Scientist: How does a small protein grip a surface where aromatic and aliphatic side chains lie among charged ones, so that covering a greasy patch risks stripping water from a charge? The target here is a phage tail protein from Serratia, and the binder is a 63-residue minibinder.

Target sequence: MSYGYSATTNTFYVIEEKDDFQANGTWPDDVTPITDEEWNTYRVQGQRGKVRGADAQGRPCWIDAPQLTPLQQVEIASWEKAARLEMAGKAIAPLQDADDLGVATAEEKALLLAWKRYRVLINRVDTESASDIDWPTIPDA

Starting binder: MKKHRYEFTLRYQGRPYTIEVEPDKAVYQDDVAAIGLPTKDEDTITVYAIVDGEKFEVKAKRV

In silico complex, binder last:
């Protein structure tokens, strides 16, 4: 596969799929082909304090991570809470089915209880106090 | 068990997102919120991700 990068969106594109994106109006005008080395380097999370950005030539590079505003911190905490609730719901559903049907093992019942306690704690998290949230630990079987 | 890093890819509105995760650690990258479920499997983990309010369940592979 061949990859491109758009400085405008700060995201990557698959060059072979350009026609599909253009049909949907979602191909940025500034997509530039990049090397496999650039793709592999900049598609992942950067070293501490660095994030992907664009240089003056529109190529991917590492830049200093911007300091988050209080509003951005709240938004990130809210997204983390939502992700943790989604994970808990997916973990609980089959365990709850087994318990409802009377076929849950002792291990499954213990794990169900642990996940339900986890979900209760997550729901109580106040994301508007976004600094230093003490997230509960995911249950371990 | 050693802690490992994992990587998943998903597509949303035609854009590819490739994100590294660690078990029991939330990540925010490219407007994706994601968290990996700790498992006994060293090669893959299940990741729960949210992009623009839409929910995804994907497998992440060890890197």

Colleague: All the structures and outcomes are computed, not measured, with each effect drawn from a comparison of how predicted interfaces score. Every variant is made from the incumbent, the best design so far, and judged against it.

Scientist: What does K55Q, on the binder's sixth strand, do?

Colleague: It is predicted to impair binding. Lys55 forms a salt bridge with target Glu86, which neutral glutamine cannot do. That may be the cost, though the variant cannot be placed reliably.

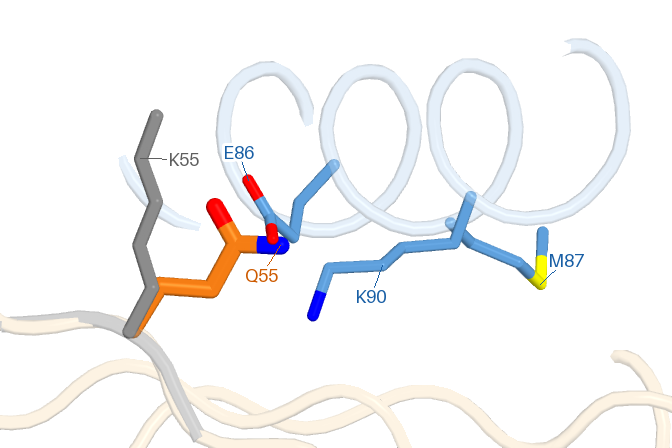
K55Q overlaid on the incumbent's pose near target Glu86 and Lys90, with the old side chain gray, the new one orange and target residues blue. Only one of the repeated predictions is pictured each time, with dashes for its possible hydrogen bonds; only those that persist from model to model count as bonds in the text.

Scientist: And D24F, in a loop?

Colleague: It is inferior by the score. Asp24 pairs with target Arg84 and rests on Ile138, hydrogen-bonding to its backbone. A phenyl ring can make neither polar contact, and the modelled arrangement becomes uncertain.

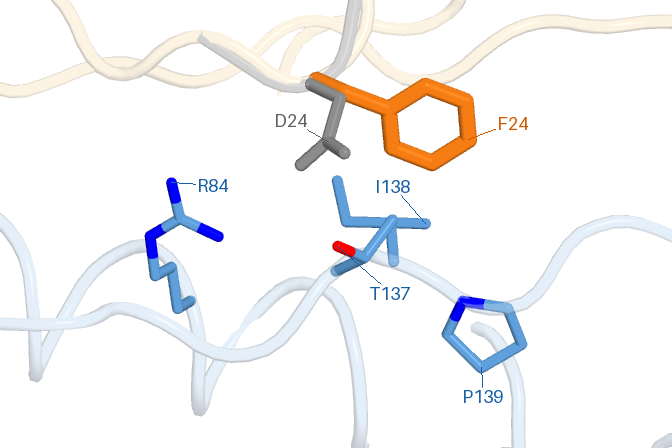
D24F overlaid on the incumbent's pose near target Arg84 and Ile138.

Scientist: What about Y28T on the third strand?

Colleague: Predicted binding is impaired, and no dependable pose emerges. Tyr28 lies against target Ile76 and Trp79, a surface threonine is probably too short to cover.

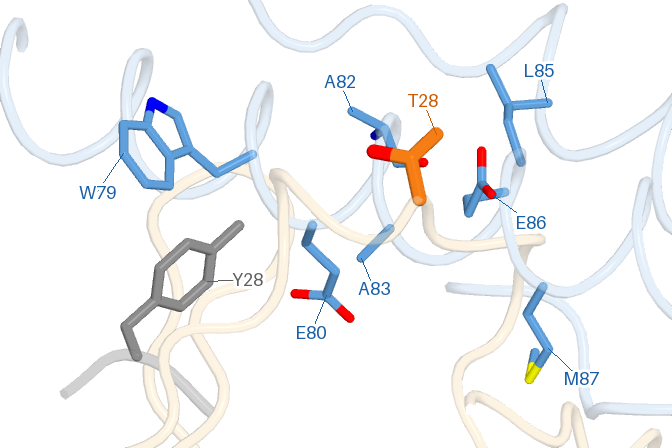
Y28T overlaid on the incumbent's pose, with target Trp79 and Glu80.

Scientist: How does the loop change D31M fare?

Colleague: By the score it is inferior. Asp31 only grazes target Trp79 and the variant's placement is doubtful, so the contacts don't explain this.

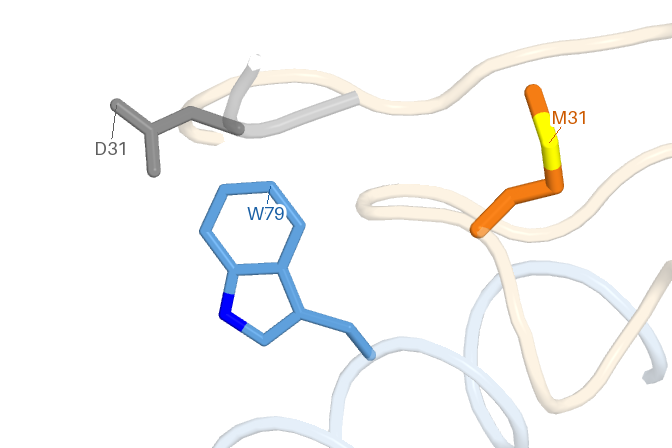
D31M overlaid on the incumbent's pose near target Trp79.

Scientist: And R15Q on the second strand?

Colleague: It scores about level, so the incumbent stays. Arg15 leans on target Thr11 and Tyr13, while glutamine keeps Tyr13 and hydrogen-bonds to Thr11. Binder Tyr48 loses touch with target Glu86, so gain and loss may cancel.

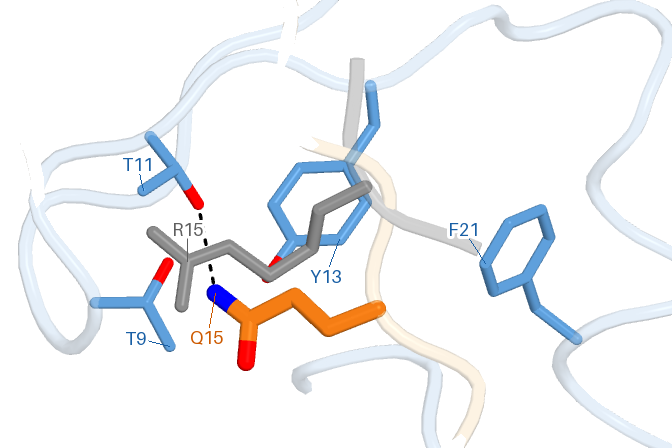
R15Q beside target Thr11 and Tyr13.

Scientist: What happens with I50K on the fifth strand?

Colleague: It is predicted to improve binding and becomes the incumbent. Isoleucine sits against target Ala82 and Ala83, whereas lysine lies along Trp79 and forms a salt bridge with Glu75. A hydrocarbon stem with a charged tip plausibly suits a ring with an acid nearby.

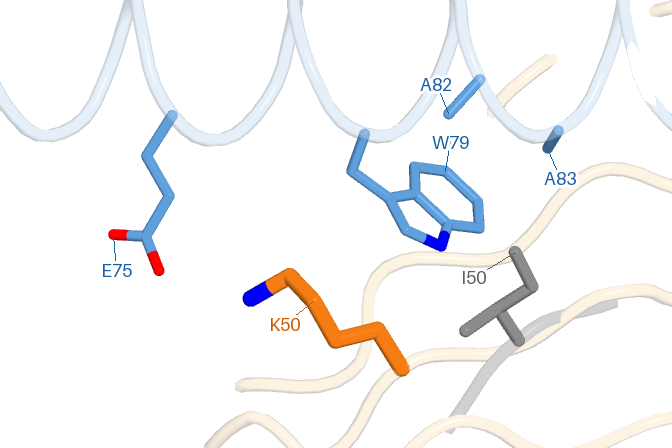
I50K with target Glu75, Trp79, Ala82 and Ala83.

Scientist: And I35S on the fourth strand?

Colleague: It is far inferior by the score. In the incumbent, Ile35 nestles against target Trp79 and Arg84. Small, polar serine presumably leaves that space unfilled, and the complex has no trustworthy arrangement.

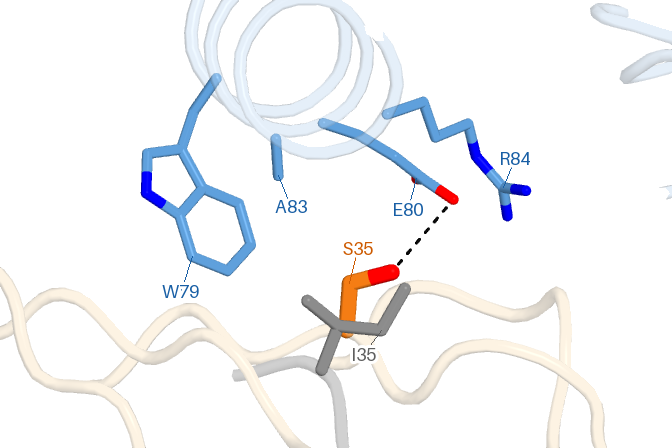
I35S near target Trp79 and Arg84.

Scientist: What does T18K do on the second strand?

Colleague: Predicted binding is essentially unchanged, and threonine stays. Both residues touch target Trp39, and lysine also reaches Arg43, where like charges may offset the extra packing. Binder Tyr28 meanwhile trades contact with target Leu68 for a hydrogen bond to Glu80.

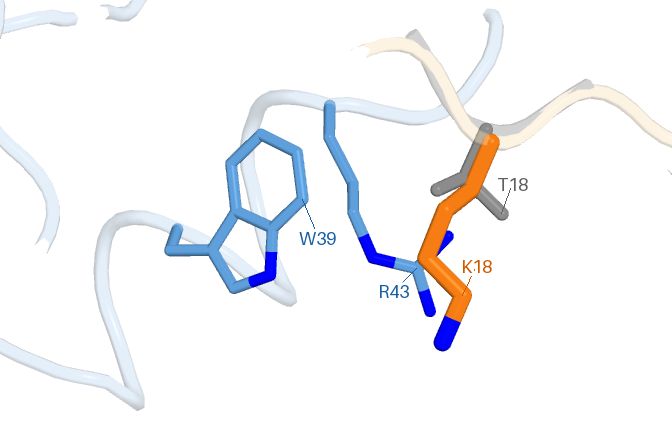
T18K near target Trp39 and Arg43, with the incumbent overlaid on the variant's pose.

Scientist: And A49Y on the fifth strand?

Colleague: It is predicted to impair binding severely. Ala49 just brushes target Trp79. Tyrosine might crowd the interface or disturb the binder's fold, but without a reliable pose the cause stays open.

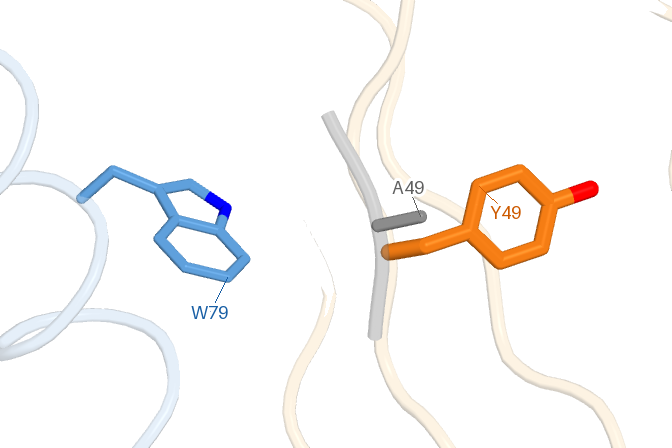
A49Y near target Trp79.

Scientist: How about R11L on the first strand?

Colleague: That variant scores as inferior. Arg11 touches target Phe21 in the incumbent, while leucine scarcely reaches Val14 and Glu17. Binder Pro16 gains packing, but binder Tyr28, Tyr48 and Lys50 each lose a contact, so the cost may be spread across the interface.

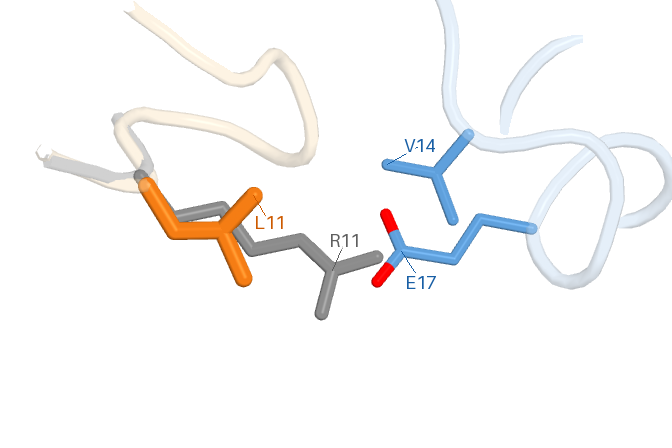
R11L near target Val14 and Glu17, with the incumbent overlaid on the variant's pose.

Scientist: And Q29E on the third strand?

Colleague: It is expected to impair binding. Gln29 hydrogen-bonds to the backbone of target Arg43 and Gln45 and lies on Val44, but glutamate only skims Val44 and Gln45. The likely reason is that an amide can donate hydrogen bonds and a carboxylate cannot.

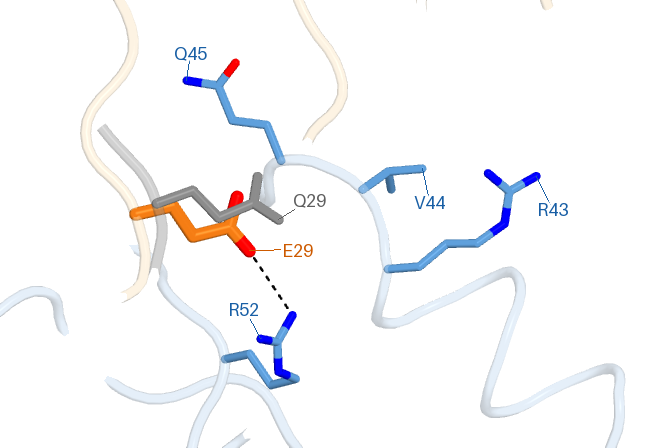
Q29E beside target Arg43, Val44 and Gln45.

Scientist: What comes of Y28N?

Colleague: The score rates it far inferior, and its placement is uncertain. Tyr28 now covers target Leu68 and Ile76, nonpolar partners that a short amide probably serves poorly.

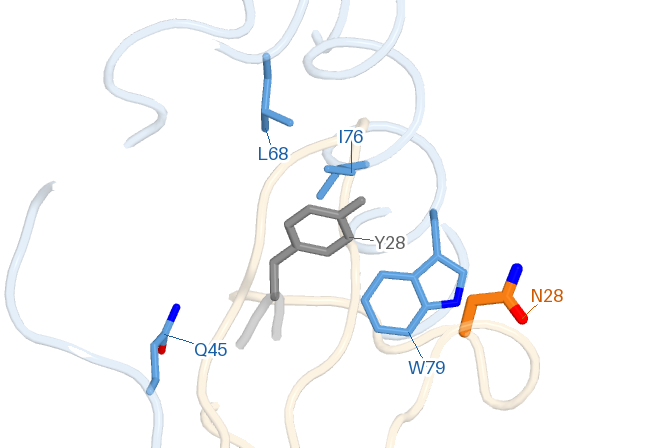
Y28N overlaid on the incumbent's pose near target Leu68 and Ile76.

Scientist: And D24T?

Colleague: It impairs predicted binding. Threonine still touches target Ile138 but loses the hydrogen bond to its backbone and the Arg84 salt bridge, and binder Gln29 and Pro38 shed contacts too. Together with D24F, this suggests that the carboxylate matters.

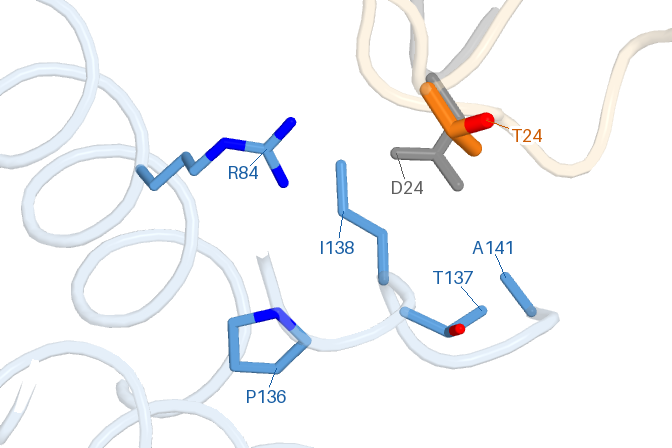
D24T beside target Arg84 and Ile138.

Scientist: What about A33Q on the fourth strand?

Colleague: It is superior by the score and is carried forward. Alanine touches only target Trp79, while the longer glutamine also reaches Ile76. The binder shifts, gaining contacts through its Arg11 and Gln13 and losing others, including its Glu7 salt bridge to target Arg43, so the benefit may not be purely local.

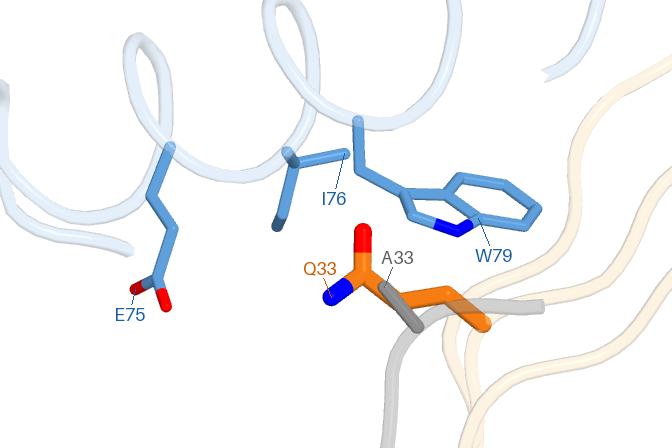
A33Q beside target Ile76 and Trp79.

Scientist: And E57P on the sixth strand?

Colleague: Binding is predicted to be greatly impaired, with no credible pose. Glu57's salt bridge to target Lys90 is forfeited, and proline, lacking a backbone amide hydrogen, may also disrupt the strand.

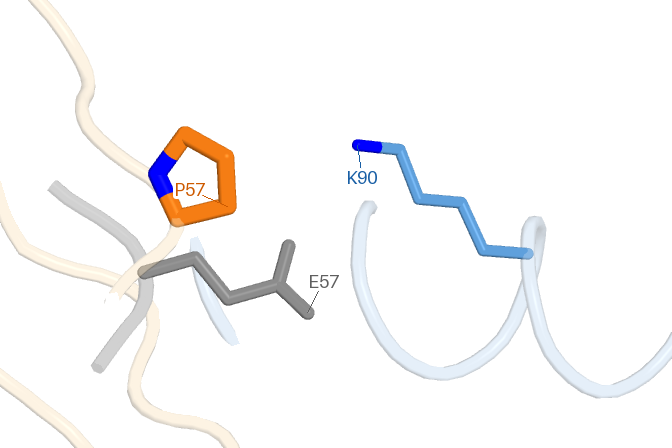
E57P near target Lys90.

Scientist: How does P16L on the second strand fare?

Colleague: It improves predicted binding, making a new incumbent. Pro16 touches target Tyr3, Phe12, Tyr13, Val14 and Trp39. Leucine keeps Tyr3 and Trp39 and adds a backbone-to-backbone hydrogen bond with Phe12, plausibly through the amide hydrogen that proline lacks. Binder Tyr17 and Thr18 gain contacts as Arg11 and Gln13 lose some.

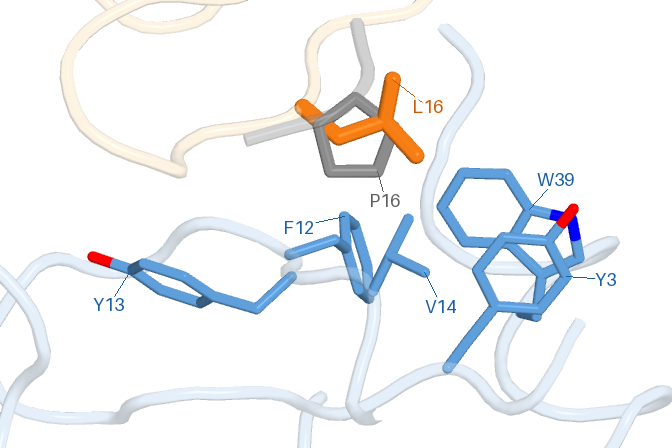
P16L with target Tyr3, Phe12 and Trp39.

Scientist: And Y28W?

Colleague: It is inferior by the score. Of tyrosine's partners, target Leu68 and Ile76, tryptophan keeps only Ile76, and binder Gln33 loses its own contact with that residue. The larger ring apparently fits less well.

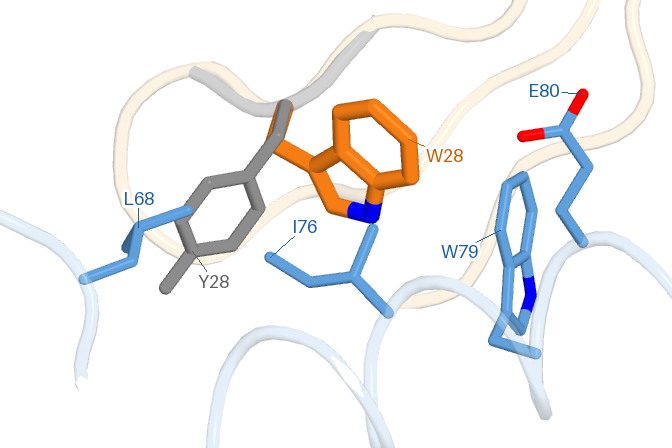
Y28W near target Leu68 and Ile76.

Scientist: What does R15K do?

Colleague: The score hardly moves, so arginine remains. Lysine preserves the packing against target Thr11 and Tyr13 and adds Thr9, while binder Leu16 and Gln29 gain contacts. Additional contacts need not mean stronger predicted binding.

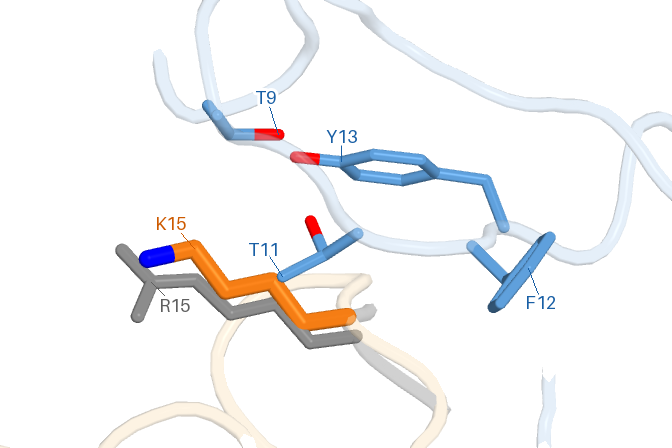
R15K with target Thr9, Thr11 and Tyr13.

Scientist: And L37F on the fourth strand?

Colleague: It is predicted to improve binding and is kept. Leucine meets target Met87 and Ile138, and phenylalanine holds both while extending to Arg84, probably filling the site more fully. Binder Gln29 regains its hydrogen bond to the backbone of target Arg43, although binder Glu57 comes close to the like-charged target Glu86.

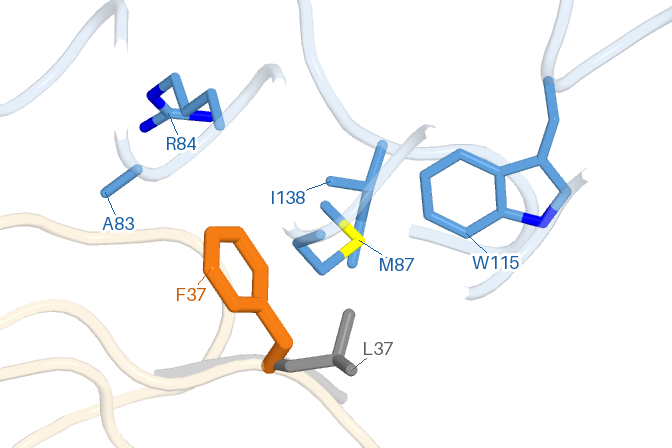
L37F with target Arg84, Met87 and Ile138.

Scientist: Which design is best overall?

Colleague: The one carrying I50K, A33Q, P16L and L37F, which is far superior to the start by the score and has a confidently predicted interface.

Final binder: MKKHRYEFTLRYQGRLYTIEVEPDKAVYQDDVQAIGFPTKDEDTITVYAKVDGEKFEVKAKRV

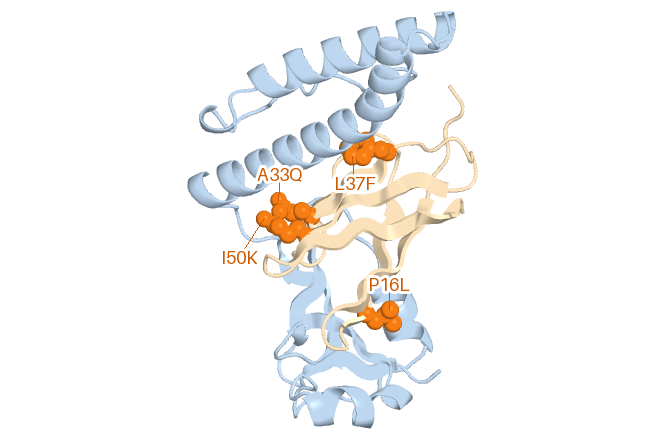
The final complex, with the target pale blue, the binder pale orange and the side chains changed by P16L, A33Q, L37F and I50K as orange spheres.

Scientist: So what does this target want from a binder?

Colleague: The predictions favor well-fitted packing on and around the target helix bearing Trp79. On the binder, that means tyrosine at 28, glutamine over alanine at 33, isoleucine at 35, phenylalanine at 37 and lysine at 50. That lysine ends up against target Trp79 without its Glu75 salt bridge, so its stem may matter as well as its charge. At binder position 16, they favor leucine, which packs while its backbone bonds to target Phe12.

They also favor matched polar groups: binder Asp24 for target Arg84 and the Ile138 backbone, binder Gln29 for the backbone of target Arg43, and binder Arg11 and Glu57 for target Glu17 and Lys90 respectively. Binder Lys55 is preferred to glutamine, while positions 15 and 18 tolerate the changes tried.

On the binder, the predictions argue against small polar residues at 28 or 35, tryptophan at 28, an acid at 29, methionine at 31, a bulky ring at 49, proline at 16 or 57, and giving up the charge at 11 or 24.